# Fitting a nanobody to a helical face of a DUF507 protein

The target, a DUF507 domain-containing protein from an Acidobacteriota bacterium, poses a mixed chemical problem. Its helices display greasy methionines beside lysines and glutamates, so a binder must cover nonpolar surface while accommodating the charges next to it.

Target sequence: MRLTSDEIEFLSRKIVKTLVAEGKLEVDSQPRVMGDIMKVITDEMSVEDRLNEEVRAVLMQHAAEMERSNMSYTDMFKMLKKKMAKEKGIIL

Starting nanobody: QVQLQESGGGLVQAGGSLRLSCAASGGTSGLDIMAWFRQAPGKAREFAAGIYPDDNDTDYEDSVKGRFTISRDNAKNTMYLQMNSLKPEDTAVYYCAAVELHSDSSGRFSLPDLYWGKGTQVTVSS

Co-folded model of the target and the binder:
Amino acid sequence: MRLTSDEIEFLSRKIVKTLVAEGKLEVDSQPRVMGDIMKVITDEMSVEDRLNEEVRAVLMQHAAEMERSNMSYTDMFKMLKKKMAKEKGIIL
Amino acid sequence: QVQLQESGGGLVQAGGSLRLSCAASGGTSGLDIMAWFRQAPGKAREFAAGIYPDDNDTDYEDSVKGRFTISRDNAKNTMYLQMNSLKPEDTAVYYCAAVELHSDSSGRFSLPDLYWGKGTQVTVSS
């Protein structure tokens, strides 16, 4: 699931407000902790984006063969992505 | 260098079963993905089932889940597709495919080798 930057900000703000309301986070720490949460979410989502780009690069190298075989790009993308994730230790 | 040979195709009535085989030869120790694709007349070649030789993980196209089972015999370098509860829409030429991934010295993946068999016809009559 891909989240927009507005959705990431909304979720991070809600988490921080909940922690403050529960007495688990000081109000003065709210902006810093919100920034930390937003960074963690953004970094985690970008791992899959980088993998997607590498998979696309590999598929582009085979573009002519895929056309000659009348093969679906989507099917090959999924198989390659899963194998490359396994090799890199990425959990999808 | 890698050669793939399918067998086991034929004519079967709806509801029946077939088992396809794909024998791999010619330097098969580096295969990263093995799969069955199928191509019905006038349609694109489409994924049916895949297996990852390193861990035997599998993937299936939604329309064959629960009916088709992919497996592999490492000792014989042979992949199988057990097809049960066959339907007329399963009629197609079934192709064995294999992929060998390569990485460069920096760990980036580069041009994979993609191998295809010649195909075997499966015809399911109503």

Residues are numbered sequentially along each chain, not by an antibody convention. All structures and binding effects here are computed, and none has been tested at the bench.

Initially, the nanobody's I33 and framework residues F37 and F47 gather around target M79, while its CDR2 aspartates pair with target K82, K83 and K86. CDR3 stretches across target E54, V58 and H62. Each round makes one or more swaps in the parent, the best design so far.

## Round 1: R108I

R108I, in CDR3, leaves predicted binding essentially unchanged. Arginine and isoleucine both merely graze target E54, so the positive charge seems to contribute little. The parent stays.

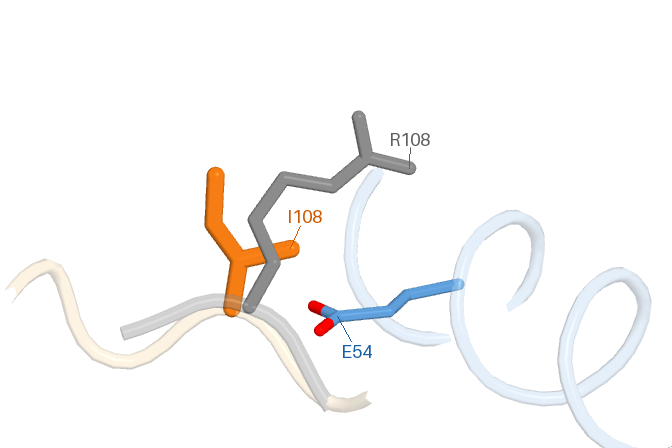
R108I beside target E54, with the old side chain gray, the new one orange and target residues blue. Only one of the repeated predictions is pictured each time, with dashes for its possible hydrogen bonds; the discussion ignores those that don't recur across predictions.

## Round 2: I33M

The CDR1 swap I33M is predicted to destabilize the complex and is dropped. Isoleucine nestles against target M79, L80 and K83, whereas the methionine variant cannot be placed reliably. Both side chains are hydrophobic, which suggests that shape matters here.

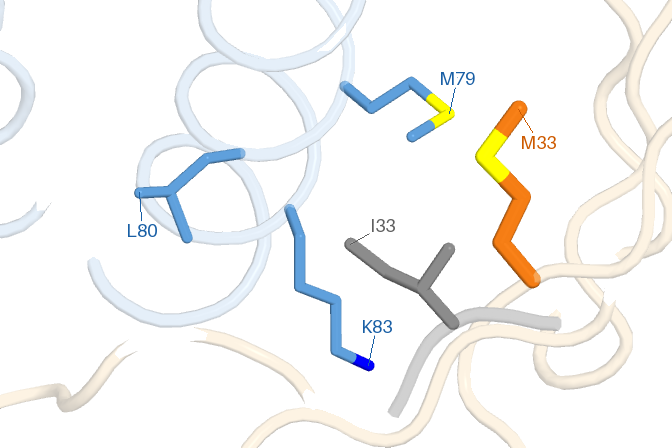
I33M with target M79, L80 and K83.

## Round 3: L114H

With L114H in CDR3, predicted binding holds level. Leucine lies against target E65 and M76, and histidine leans on target H62 instead. The exchange appears even, and leucine is retained.

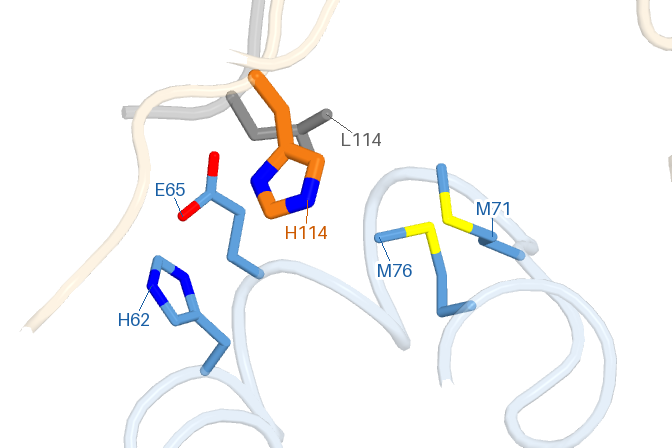
L114H among target H62, E65, M71 and M76.

## Round 4: D32Y and L114F

Predicted binding is weaker with D32Y in CDR1 and L114F in CDR3, so neither is kept. Tyrosine gives up the aspartate's salt bridge to target K83, and phenylalanine adds bulk where leucine meets target E65 and M76. The variant's pose is uncertain, and either swap could be responsible.

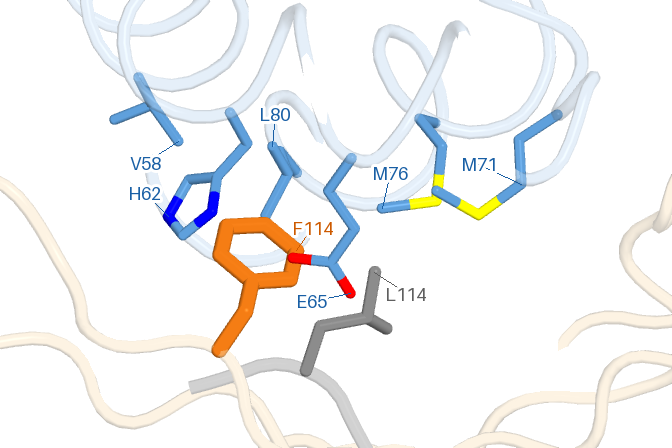
L114F with target H62, E65, M71 and M76.

## Round 5: I33V and Y52W

Together, I33V and the CDR2 swap Y52W are predicted to destabilize the complex. Valine shortens the side chain touching target M79 and L80, while tryptophan enlarges a ring lying against target K82, K83 and K86. No dependable pose emerges to distinguish a gap from crowding. Both are discarded.

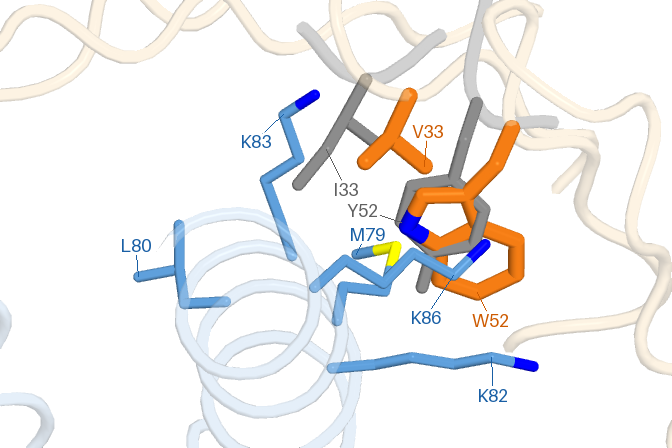
I33V and Y52W near target M79, L80, K82, K83 and K86.

## Round 6: L111P

L111P, in CDR3, makes predicted binding stronger. Leucine touches target Q61 and H62 and donates a backbone hydrogen bond to Q61. Proline, which has no amide hydrogen, loses that bond but still rests on Q61, and the nanobody's L114 shifts from target E65 to H62. The contacts offer no obvious explanation, though proline may stiffen the loop in a useful shape. This variant becomes the parent.

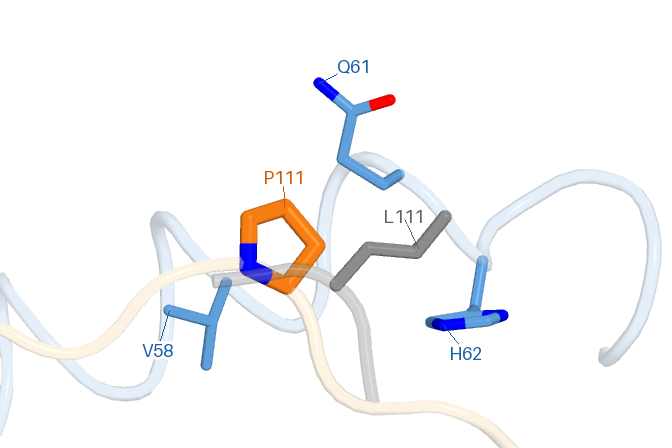
L111P beside target V58, Q61 and H62.

## Round 7: Y52F, D54N and L101Y

Predicted binding is far weaker after Y52F and D54N in CDR2 and L101Y in CDR3. The swaps remove a hydroxyl near the target's lysines, neutralize a salt-bridge partner of target K83, and put a large ring where leucine meets target K83 and M84. Disturbing so many neighbors of one lysine may be costly, but no trustworthy pose confirms this. The parent stands.

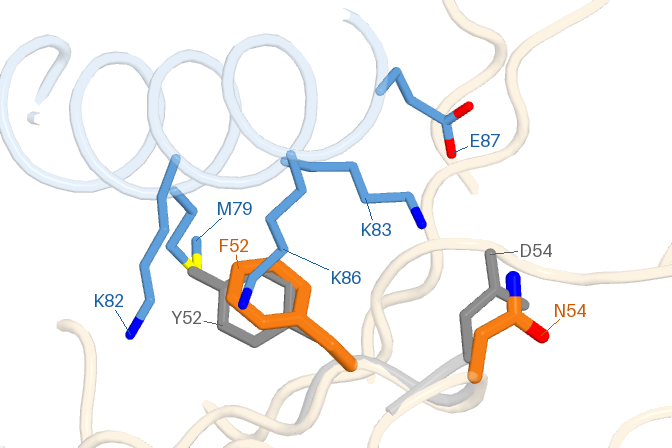
Y52F and D54N, laid onto the parent's pose, near target K82, K83, K86 and E87.

## Round 8: A35L

A35L, in CDR1, is predicted to destabilize the complex and is set aside. Alanine only brushes target M79, while leucine presses on both M76 and M79. The nanobody's Y52 and D59 also reach M79, but its F37 loses that contact and its F47 loses a backbone hydrogen bond to target D75. The extra bulk probably displaces neighbors that already fit.

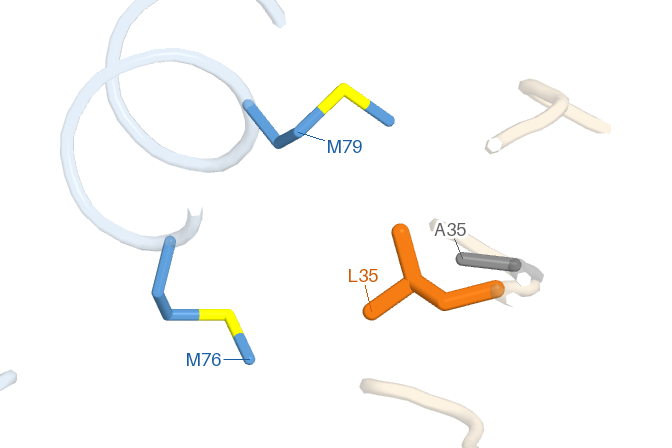
A35L with target M76 and M79.

## Round 9: S103Q and P112F

The CDR3 pair S103Q and P112F is predicted to stabilize the complex, and both carry forward. Serine has no lasting contact, and glutamine just reaches target E87. Phenylalanine preserves proline's contacts with target V58 and H62, including the backbone hydrogen bond, and extends to target L59, M76 and L80. Covering this hydrophobic patch is a plausible source of the gain, although neither swap is tried alone.

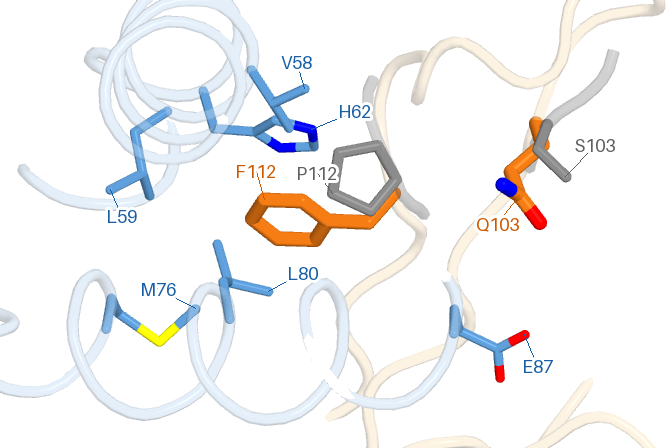
P112F and S103Q with target V58, L59, H62, M76, L80 and E87.

## Round 10: P53V, V99I and S110T

Combining P53V in CDR2 with V99I and S110T in CDR3 hardly moves predicted binding. Position 53 stays off the target, and threonine skims target V58 as serine does. I99 meets target L80 more fully than valine, but the nanobody's I33 loses it, perhaps an even trade. None is adopted.

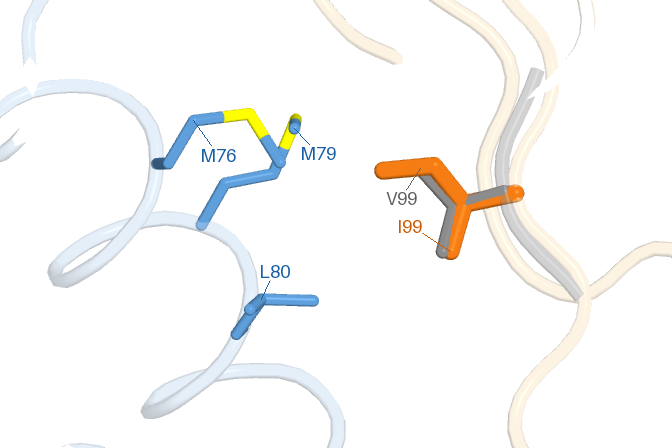
V99I near target M76, M79 and L80.

## Round 11: L114A

On its own, L114A gives weaker predicted binding. In this parent, leucine sits against target E65 and M71, whereas alanine scarcely reaches E65. The lost packing likely goes uncompensated in this setting, and the parent is unchanged.

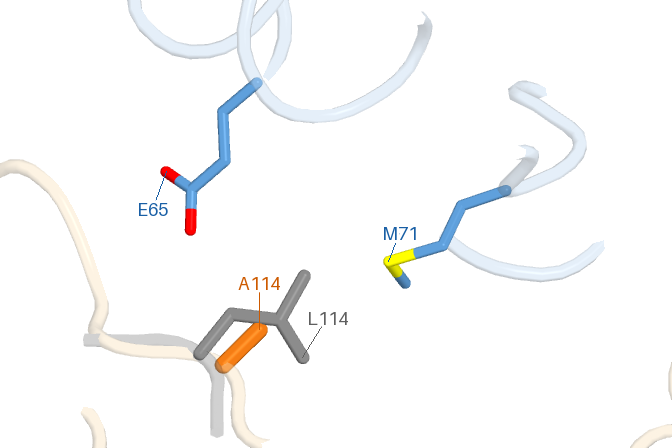
L114A beside target E65 and M71.

## Round 12: L101A and F112R

L101A with F112R is predicted to destabilize the complex severely. Alanine cuts back the side chain resting on target K83 and M84, and arginine brings a charge to the greasy patch around target V58 and L80. Both could hurt, but the pose is too uncertain to apportion the loss. Neither is kept.

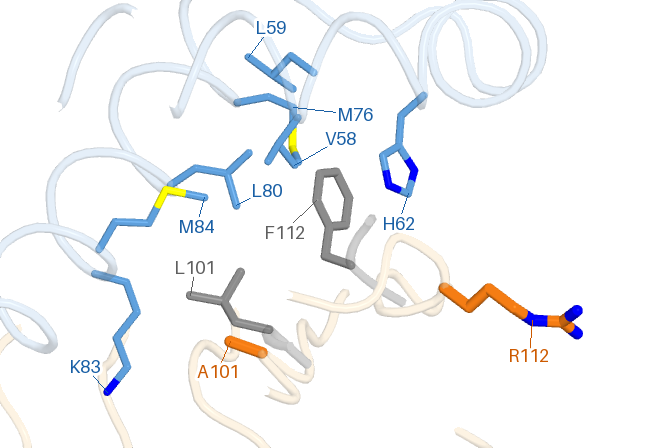
L101A and F112R, laid onto the parent's pose, with target V58, H62, M76, L80, K83 and M84.

## Round 13: I33F, V99S and L114S

Predicted binding becomes much weaker with I33F, V99S and L114S, and the set is rejected. A ring replaces isoleucine against target M79 and L80, while polar serines replace a valine at the edge of those residues and a leucine on target E65 and M71. Crowding and lost hydrophobic cover are both possible, as the variant has no reliable placement.

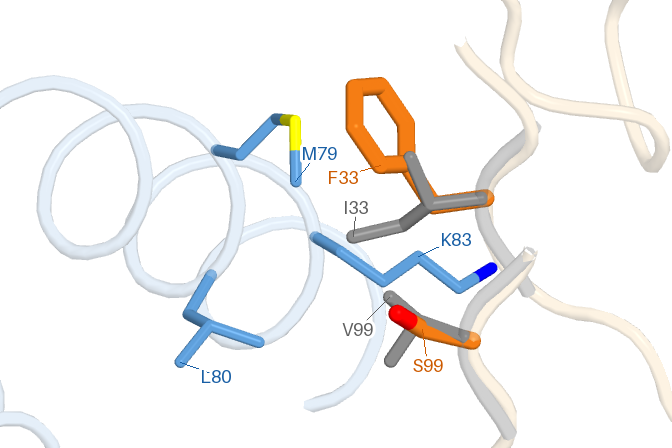
I33F and V99S, laid onto the parent's pose, near target M79, L80 and K83.

## Round 14: D57K, F109Y and P111F

D57K in CDR2, joined by F109Y and P111F, yields weaker predicted binding. Lysine abandons the aspartate's salt bridges to target K82 and K86 and brings like charge toward them. Y109 reproduces phenylalanine's contacts with target E54, M84, E87 and K88, while F111 leaves target Q61 and only grazes V58 and H62. The changes at 57 and 111 are the likelier causes, and all three are dropped.

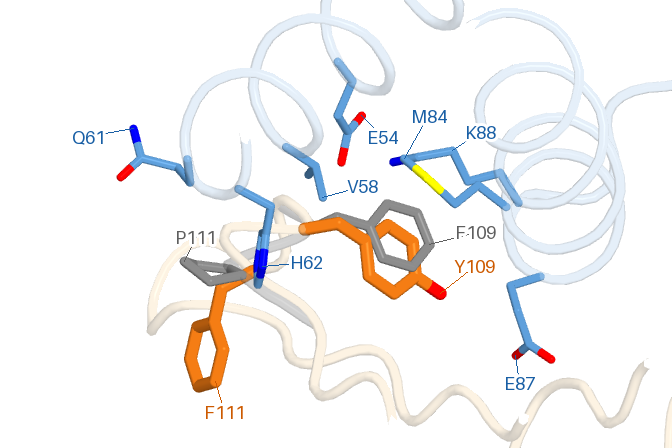
F109Y and P111F with target E54, V58, Q61, H62, M84, E87 and K88.

## Round 15: Y52L, D54E and L114A

The combination Y52L, D54E and L114A is predicted to stabilize the complex and becomes the parent. L52 keeps tyrosine's contacts with target K83 and K86 but exchanges K82 for the hydrophobic M79. The nanobody's E54 retains the salt bridge to target K83, still close to the like charge of target E87. A114 gives up target E65 and M71 and lightly touches Y73, while the nanobody's F37 moves from target M71 and M79 to Y73 and M76.

Since L114A alone is unfavorable in round 11, the CDR2 swaps may outweigh its cost, or the rearranged interface may accommodate it.

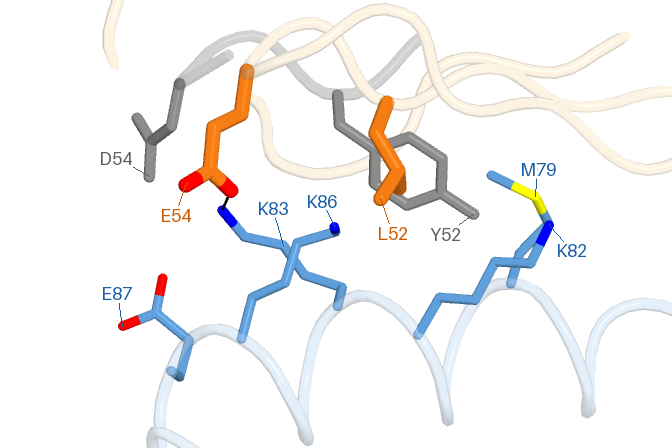
Y52L and D54E with target M79, K82, K83, K86 and E87.

## Round 16: I51M and P111Q

Predicted binding is far weaker with I51M in CDR2 and P111Q, and both are discarded. Either residue at 51 only skims target M79. Glutamine loosens proline's contact with target Q61, and the framework contacts around target M71 and Y73 shift. These modest changes do not account for so large a loss, though a more flexible CDR3 may contribute.

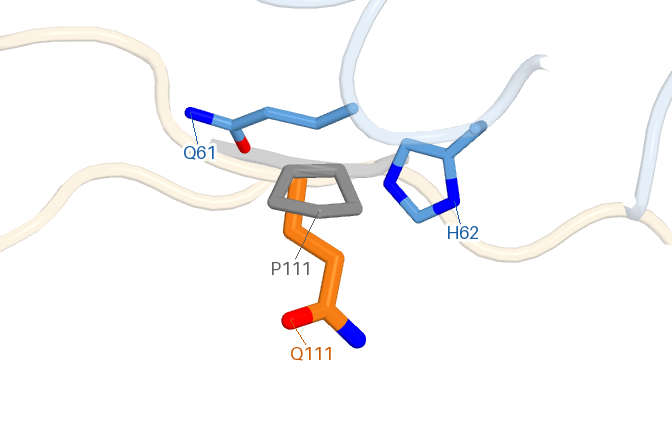
P111Q beside target Q61 and H62.

## What this target wants from a binder

The best design comes from round 15 and carries Y52L, D54E, S103Q, L111P, P112F and L114A. Its modelled interface is confident, and its predicted binding is far stronger than the starting nanobody's.

Final nanobody: QVQLQESGGGLVQAGGSLRLSCAASGGTSGLDIMAWFRQAPGKAREFAAGILPEDNDTDYEDSVKGRFTISRDNAKNTMYLQMNSLKPEDTAVYYCAAVELHQDSSGRFSPFDAYWGKGTQVTVSS

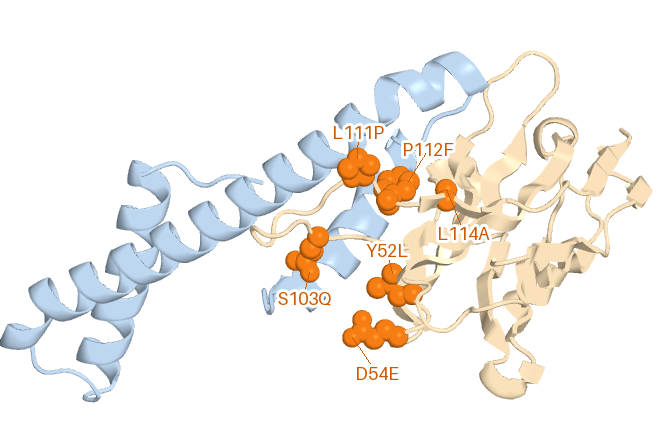
The final complex, with the target pale blue, the nanobody pale orange and side chains that differ from the start as orange spheres.

The predictions favor fitted hydrophobic cover over target M76, M79 and L80, supplied by the nanobody's I33, F37, F47, L52, V99 and F112. In CDR3, they favor proline at 111 against target Q61 and phenylalanine at 112, reaching from target V58 to L80. F109 rests on target M84 and L101 on target K83, though neither is varied alone. Around this core, the favored designs keep acidic side chains at nanobody positions 32, 54, 55 and 57, facing target K82, K83 and K86.

The predictions disfavor methionine at nanobody position 33, leucine at 35, and combinations that strip acids from beside the lysines, put a charge at 112 or replace P111. Position 108 tolerates losing its charge, while the best choice at 114 may depend on the rest of the interface.